Engineer: The problem here is to cover a patch of nonpolar side chains and exposed backbone while accommodating the positive charges around it. The target is a ThiS family protein from Planctomycetaceae, possibly just one domain.

Target sequence: MSTAIRVHIPASLRKLTDGISDVEVDAATVREVVIELDRRFPRIGDRLIEDDRLKQGVAVAVNSRLCATGLATPVPPGAEVQFVPALAGG

Starting antibody Fv: VH: QVQLVQSGGGVVQPRRSLRLSCAASGFTFSDYDMHWVRQAPGKGLEWVAVIEDDGSEKYYADSVKGRFTVSRDNSKNTLYLQMNSLRAEDTSVYYCARDLTPSADSPLKNHGFGTWGQGTLVTVSS VL: QPVLTQPPSASGSPGQRVTISCSGSSSNIGADEVNWYQQLPGTAPKLLIYSKFVRPSGVPDRFSGSKSGTSASLAISGLQSEDEAVYYCAALDDSLGEVQVFGGGTKLTVL

Co-folded model of the target and the binder:
Amino acid sequence: MSTAIRVHIPASLRKLTDGISDVEVDAATVREVVIELDRRFPRIGDRLIEDDRLKQGVAVAVNSRLCATGLATPVPPGAEVQFVPALAGG
Amino acid sequence: QVQLVQSGGGVVQPRRSLRLSCAASGFTFSDYDMHWVRQAPGKGLEWVAVIEDDGSEKYYADSVKGRFTVSRDNSKNTLYLQMNSLRAEDTSVYYCARDLTPSADSPLKNHGFGTWGQGTLVTVSS
Amino acid sequence: QPVLTQPPSASGSPGQRVTISCSGSSSNIGADEVNWYQQLPGTAPKLLIYSKFVRPSGVPDRFSGSKSGTSASLAISGLQSEDEAVYYCAALDDSLGEVQVFGGGTKLTVL
């Protein structure tokens, strides 16, 4: 079983990744996922983090479930991680 | 609660005009692009038009371009569709829909439709 | 014709798993985000899956989305009678700007 985290790059960020849509990283939390993404793709962290939190309007899903704990969210081995627009109100 | 309430439908003869309204509540209307989507009886969904949050830009499906005009009044929280030169093939339920994310400030965009009006039927019949 | 291709119908029995396909092109599914809508009889469509895989709050986890190349799929496990509806896929199309194009819809019947 792969323990690497599969990260989907949203279409709106792909200009920062030269069009790459999916990457694998080694990480145990969403924060570590963002750190690894930023290491590979300079400035992608600026689109995802502000003031030590996920940027307003950004949500994270781990294995297709939206996660309320943001950057602190645990990421189990082999999980899929996706950054998506936060859904507004009801 | 976030809500879109539609009005203005009806039966109309070909080449005539009709105006649809969509009243918004429960959110900051002026932050969102707004869309019209239609569905002919027994058929699938067809995107019709979009108007940006401040009304500055408008885009239309080729099937309605030049005949339909989308507009909004942000002071009344209301979206409109003016339908001119109506044809039988314009017969549909018309839905207004809110763009999934706020227009100007979201770092990630998905132009899906998270909130829909209840739909209003327009029948173009001679 | 709809830009995205879906089978016109699908069926399954309660408790079974059903999959609804959606075929597109490099300019839409291959390049951008995929959304799914559920339309119950006589009602407006409802957002079911957005950004390919993600369930909005209130959507049961027996609904799941996937994407490979220019194709997307909606899976419904543990099928229930209330799942009887028409399901639409949608995607942004680069050739049409930042608006969605829809599939033709798949009418799901629960036997």
């Amino acid at each position: 079983m792969s323990t690497a985290i599969r990260v989907h790059i949203p279409a709106s960020l792909r200009k920062l990744t030269d069009g790459i849509s999916d990457v694998e990283v080694d990480a145990a939390t969403v924060r570590e996922v963002v750190i690894e993404l930023d290491r590979r793709f300079p400035r992608i962290g600026d689109r995802l983090i502000e003031d030590d939190r996920l940027k307003q309007g950004v949500a994270v899903a781990v294995n297709s479930r939206l996660c309320a704990t943001g950057l602190a969210t645990p990421v189990p081995p082999g999980a899929e991680v996706q950054f998506v627009p936060a859904l507004a109100g009801g | 609660q976030v809500q879109l309430v539609q009005s203005g439908g009806g039966v109309v003869q070909p080449r005539r005009s009709l105006r649809l309204s969509c009243a918004a509540s429960g959110f900051t209307f002026s932050d969102y692009d707004m869309h019209w989507v239609r569905q002919a009886p027994g058929k699938g969904l067809e995107w019709v038009a979009v108007i940006e949050d401040d009304g500055s830009e408008k885009y239309y499906a080729d099937s309605v371009k030049g005949r339909f005009t989308v507009s909004r009044d942000n002071s009344k929280n209301t979206l409109y569709l003016q339908m001119n030169s109506l044809r039988a093939e314009d017969t549909s339920v018309y839905y207004c829909a809110r763009d999934l994310t706020p227009s100007a400030d979201s770092p990630l965009k998905n132009h899906g439709f998270g909130t829909w009006g209840q739909g209003t039927l327009v029948t173009v019949s001679s | 014709q709809p830009v995205l291709t879906q089978p016109p119908s699908a069926s399954g029995s309660p408790g079974q798993r059903v999959t609804i396909s959606c075929s597109g092109s490099s300019s839409n599914i291959g390049a951008d985000e995929v959304n799914w809508y559920q339309q119950l009889p006589g009602t407006a469509p409802k957002l079911l899956i957005y950004s390919k895989f993600v369930r909005p709050s209130g959507v049961p986890d027996r609904f799941s989305g996937s994407k490979s190349g220019t194709s997307a799929s909606l899976a419904i496990s543990g099928l229930q009678s209330e799942d009887e509806a028409v399901y639409y896929c949608a995607a942004l199309d680069d050739s049409l700007g930042e608006v969605q194009v829809f599939g033709g819809g798949t009418k799901l019947t629960v036997l």

Analyst: All structures and binding outcomes here come from computation, with no laboratory measurement. Numbering is sequential along each chain, with HC marking heavy-chain residues and LC light-chain residues. The starting design is the first template, and any candidate that outscores the template replaces it.

Engineer: What about HC L100Y/LC P56L? The leucine in CDR-H3 and the proline in CDR-L2 both rest against target L87.

Analyst: Predicted binding is reduced. No reliable pose emerges, so the contacts offer no explanation and neither edit can be singled out.

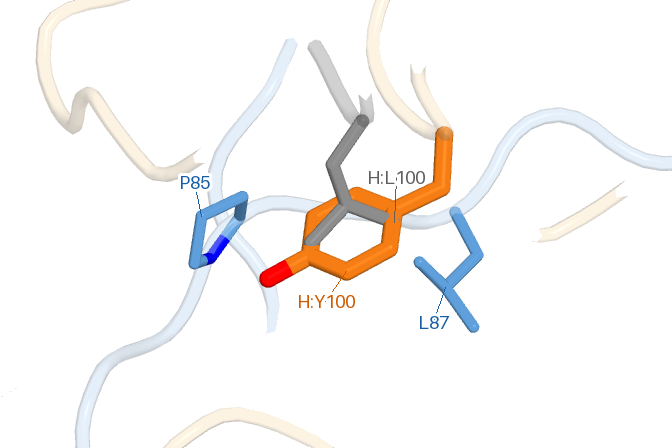
HC L100Y near target P85 and L87, with the old side chain gray, the new one orange and target residues blue. Each close-up shows one of several predicted models, with close polar atoms joined by dashes; some don't hold up in repeat predictions, and the text doesn't count them.

Engineer: Take HC R98K/HC P107R in CDR-H3. R98 grazes target A88, while P107 lies against target K55 and V58 and hydrogen-bonds through its backbone to target R47.

Analyst: This scores far below the template, without a trustworthy pose. An arginine beside target R47 and K55 could be repelled, though the lysine edit may also contribute.

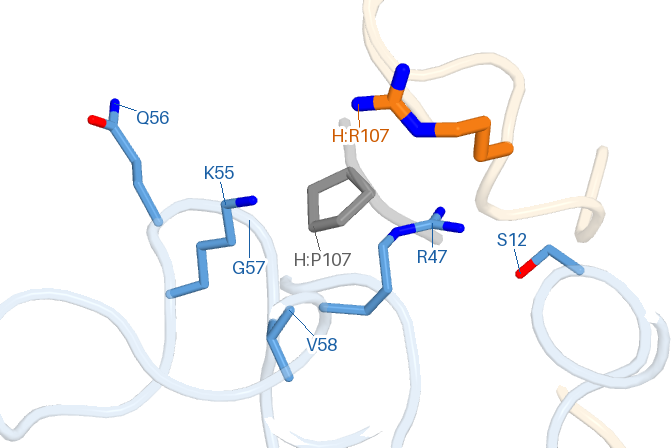
HC P107R laid onto the earlier pose, near target R47, K55 and V58.

Engineer: And HC L100Y/LC P56A, again replacing the residues against target L87?

Analyst: The pair is predicted to impair binding. HC Y100 reaches target P85 as well as L87, but LC A56 only brushes L87. Lost proline packing may outweigh the ring's added reach.

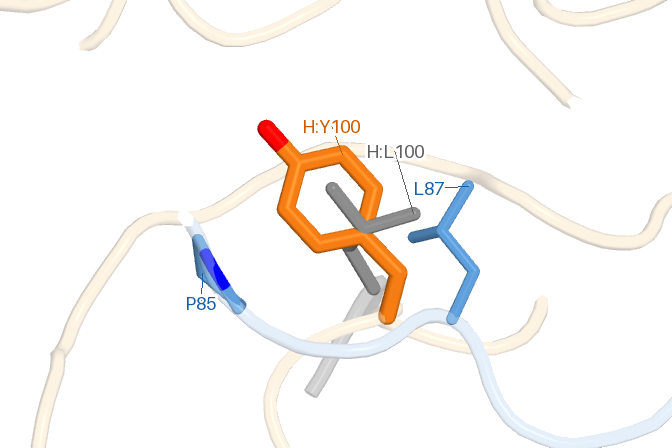
HC L100Y beside target P85 and L87.

Engineer: How does HC T101Y/HC L108H fare? In CDR-H3, T101 touches target P85, and L108 sits among target P10, L13, V58, F83, V84 and P85.

Analyst: It is computed to be highly unfavorable, and the pose is uncertain. Burying polar histidine in that greasy pocket is a plausible cost, but the bulky tyrosine could also interfere.

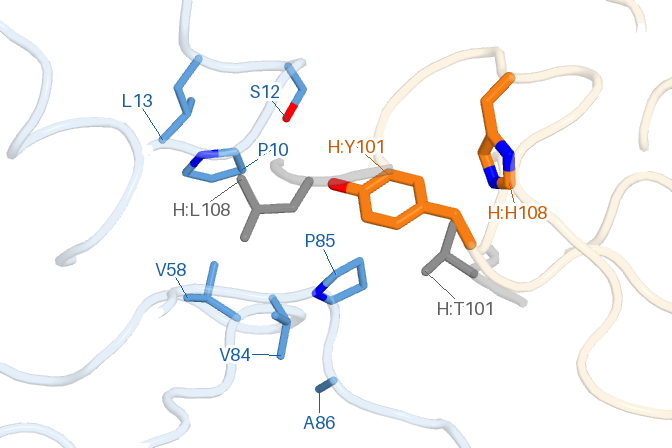
HC T101Y/HC L108H laid onto the earlier pose, near target P10, L13, V58 and P85.

Engineer: Consider HC L108I/LC Y50L. L108 fills that pocket, and framework Y50 covers target V84 and L87 while hydrogen-bonding to the backbone of target P85.

Analyst: Predicted binding is improved, making this the template. HC I108 keeps the pocket contacts except L13. LC L50 gives up the hydrogen bond and packs against V84, P85 and L87, while HC T101 leaves P85. Aliphatic side chains appear to suit this nonpolar surface, though the credit cannot be divided.

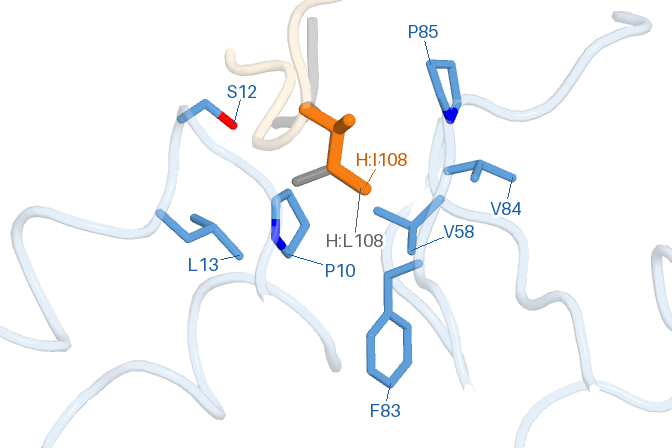
HC L108I among target P10, L13, V58, F83, V84 and P85.

Engineer: What does LC P56L do alone, with the proline still against target L87?

Analyst: It is predicted to destabilize the complex. The leucine retains L87. LC E33 gains a salt bridge to target R14 as LC D32 loses one, and LC L50 slips off target P85. These mixed shifts give no clear cause.

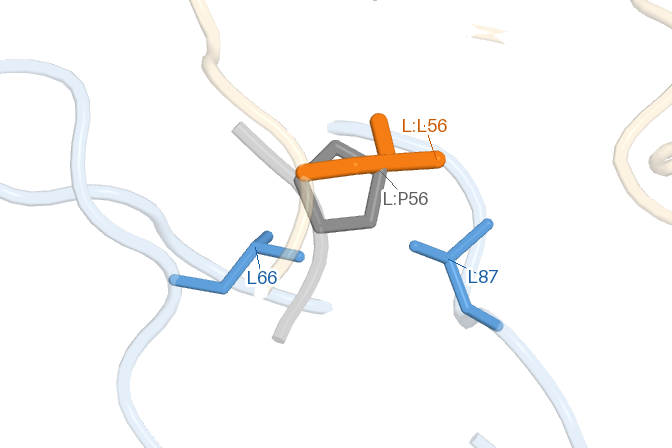
LC P56L near target L66 and L87.

Engineer: Then there is LC A31L in CDR-L1, where the alanine skims target A11.

Analyst: That scores above the template and is carried forward. The leucine makes hardly any contact either, although HC P107 gains packing against target K55. Any benefit is probably indirect.

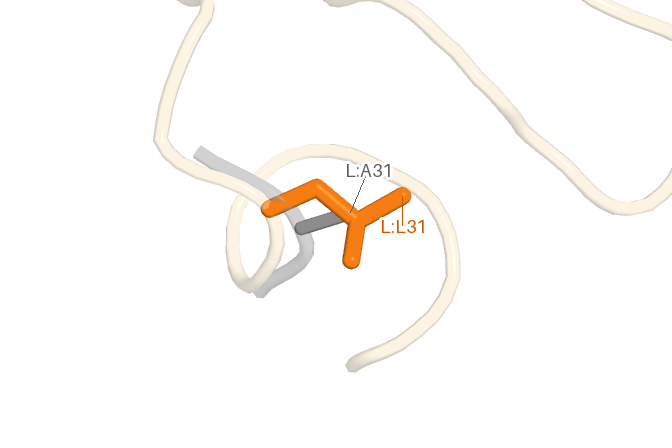
LC A31L, with no target residue close enough to draw.

Engineer: What of HC P107V/LC P56L? P107 now lies against target R47, K55 and V58, with a backbone hydrogen bond to target S12, and P56 touches target L87.

Analyst: Predicted binding is essentially unchanged, so the template stays. HC V107 keeps the S12 bond and packs against L13 and V58. LC L56 keeps L87 and adds a backbone hydrogen bond to target R65, but HC I108 loses V58. Gains and losses may cancel.

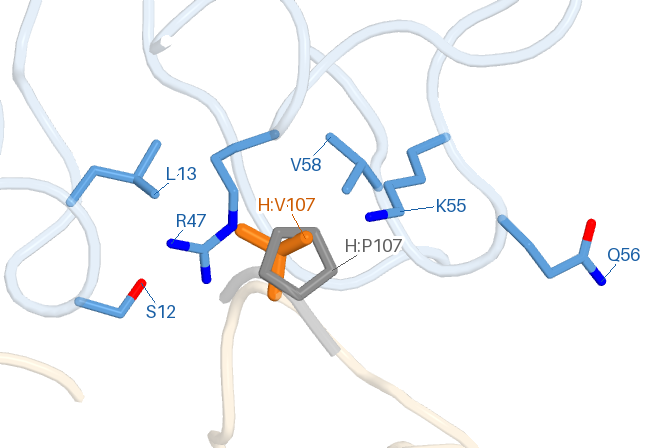
HC P107V near target S12, L13, R47, K55 and V58.

Engineer: Take HC L100Y/LC K52D. L100 touches target L87. K52, in CDR-L2, packs against and hydrogen-bonds to target H8, close to positively charged target R14.

Analyst: This is predicted to stabilize the complex, and both edits enter the template. HC Y100 spans P85 and L87, HC I108 reaches target L13, and LC D52 has no persistent contact. Relieving repulsion from R14 may be worth more than the H8 bond. The tyrosine also appears in candidates that score lower, so its own contribution is unclear.

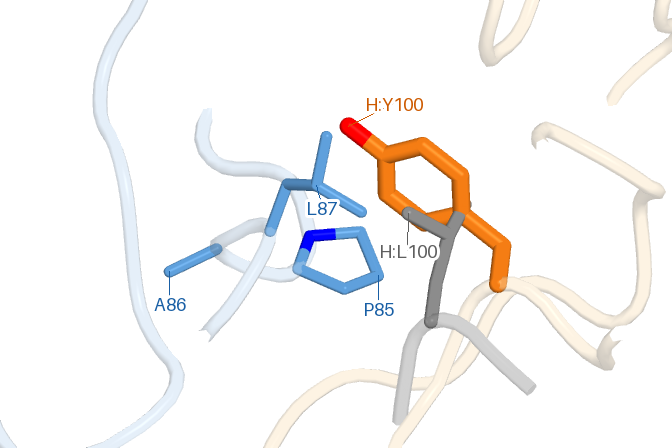
HC L100Y beside target P85, A86 and L87.

Engineer: And HC Y100P/LC F53Y? Y100 covers target P85 and L87. F53, in CDR-L2, lies against target H8 and Q82, its backbone hydrogen-bonded to target S64.

Analyst: Predicted binding is sharply reduced. LC Y53 preserves those contacts, whereas HC P100 only grazes target A86, L87 and A88, and HC I108 loses target L13. Proline may strip away packing and distort CDR-H3, but the added hydroxyl cannot be cleared of blame.

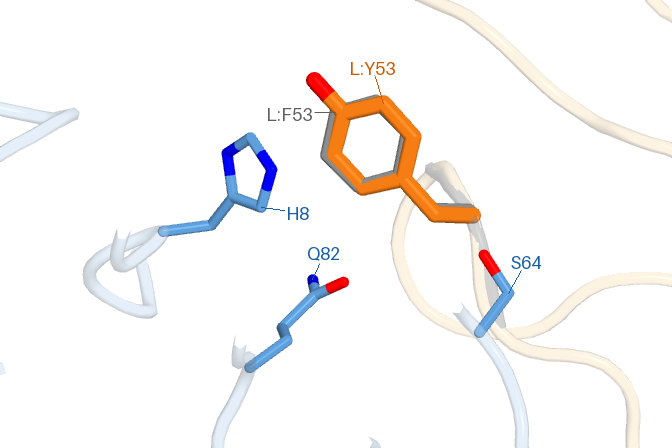
LC F53Y near target H8, S64 and Q82.

Engineer: What happens with LC F53E, replacing that same ring against target H8 and Q82?

Analyst: It scores far below the template. The glutamate finds no lasting partner and the binder adopts another pose, suggesting that the ring helps hold the orientation.

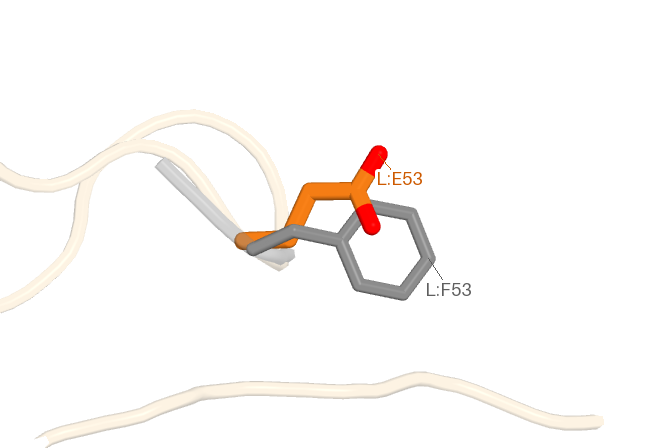
LC F53E with the old binder laid onto the new pose and no target residue close enough to draw.

Engineer: How about LC V54P? This CDR-L2 valine nestles against target A61, L66 and Q82.

Analyst: The edit is predicted to impair binding severely. Proline keeps A61 and Q82 but loses L66. It also removes a backbone NH and restricts the loop, which may strain this closely fitted segment.

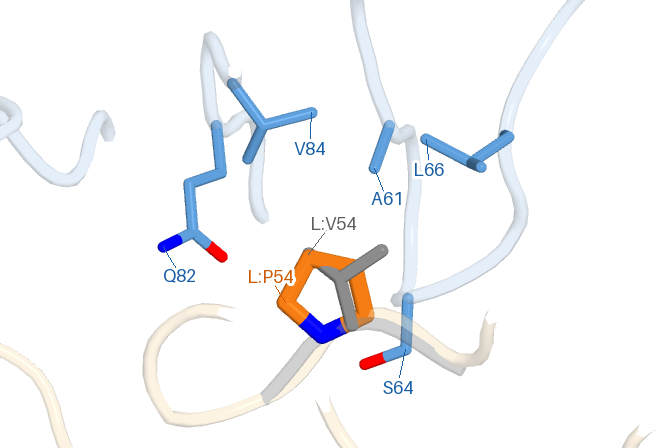
LC V54P near target A61, L66 and Q82.

Engineer: Consider HC P107G/LC R55H. P107 packs against target R47, K55 and V58, with a backbone hydrogen bond to R47. R55, in CDR-L2, pairs backbone to backbone with target S64, near the like charge of target R65.

Analyst: The combination is computed to be strongly unfavorable. HC G107 retains only the hydrogen bond. LC H55 merely brushes target L66 and L87, and both it and LC F53 lose their bonds to S64. Losing packing and backbone pairing likely outweighs any charge relief.

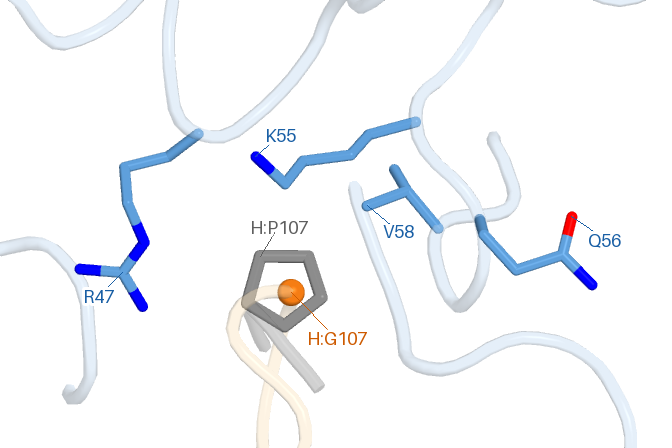
HC P107G near target R47, K55 and V58.

Engineer: What about LC S51G/LC F53W? In CDR-L2, S51 hydrogen-bonds through its backbone to target Q82, and F53 holds its contacts with target H8, Q82 and S64.

Analyst: Predicted binding is greatly reduced. Both new residues keep those contacts, which leaves the drop unexplained. Glycine's flexibility or tryptophan's bulk could be responsible.

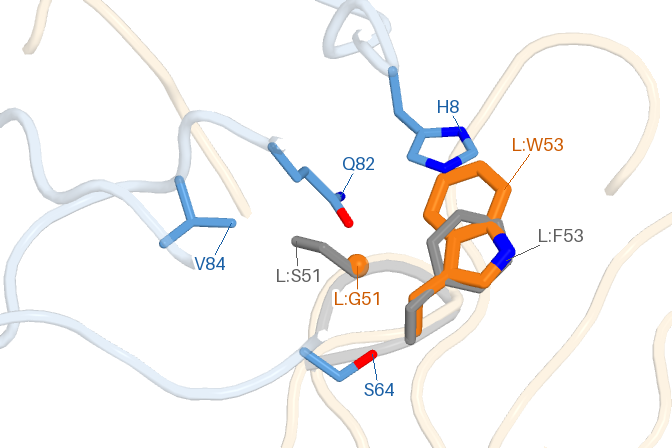
LC S51G/LC F53W near target H8, S64, Q82 and V84.

Engineer: And LC P56L on the present template, where the proline only skims target L66?

Analyst: It scores above the template and is kept. The leucine also just skims L66, so contacts do not explain the gain. The same edit is unfavorable when the proline packs against target L87, which suggests that its effect depends on the surrounding design.

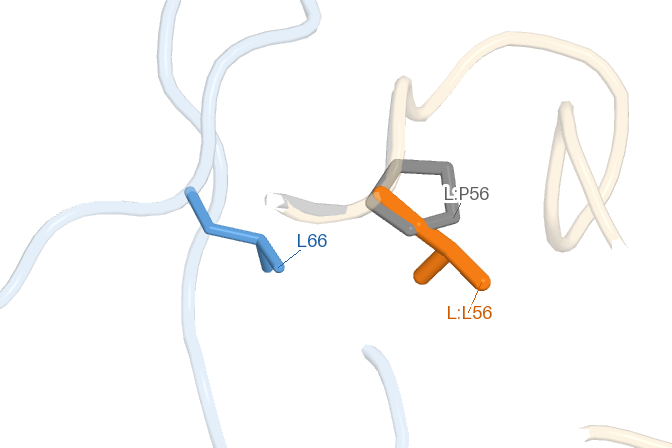
LC P56L near target L66.

Engineer: Which design is best overall?

Analyst: That last candidate, carrying HC L100Y/L108I and LC A31L/Y50L/K52D/P56L. It scores far above the start, with a confidently predicted interface.

Final sequence: VH: QVQLVQSGGGVVQPRRSLRLSCAASGFTFSDYDMHWVRQAPGKGLEWVAVIEDDGSEKYYADSVKGRFTVSRDNSKNTLYLQMNSLRAEDTSVYYCARDYTPSADSPIKNHGFGTWGQGTLVTVSS VL: QPVLTQPPSASGSPGQRVTISCSGSSSNIGLDEVNWYQQLPGTAPKLLILSDFVRLSGVPDRFSGSKSGTSASLAISGLQSEDEAVYYCAALDDSLGEVQVFGGGTKLTVL

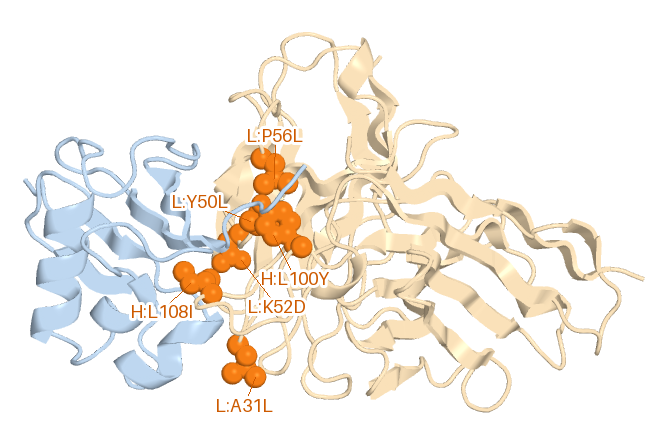
The final complex, with the target pale blue, the binder pale orange and side chains that differ from the start as orange spheres.

Engineer: So what does this target want from a binder?

Analyst: The predictions favor an aliphatic side chain at HC 108, in the pocket around target P10, L13, V58 and F83. Beside it they favor compact nonpolar packing at HC 107, tyrosine at HC 100 over target P85 and L87, and leucine at LC 50 against target V84, although these are only assessed in paired edits.

In CDR-L2 they favor keeping LC F53 and V54, along with the backbone hydrogen bonds to target Q82 and S64. Acidic LC E33 and D61 pair with target R14 and R65, and aspartate at LC 52 appears preferable to lysine. Leucines at LC 31 and 56 help for unclear reasons, the latter only in the final context.

The clearest things to avoid are glutamate at LC 53 and proline at LC 54. Paired edits also caution against larger rings at LC 53, histidine in the pocket, positive charge at HC 107, proline at HC 100, and glycine at HC 107 or LC 51.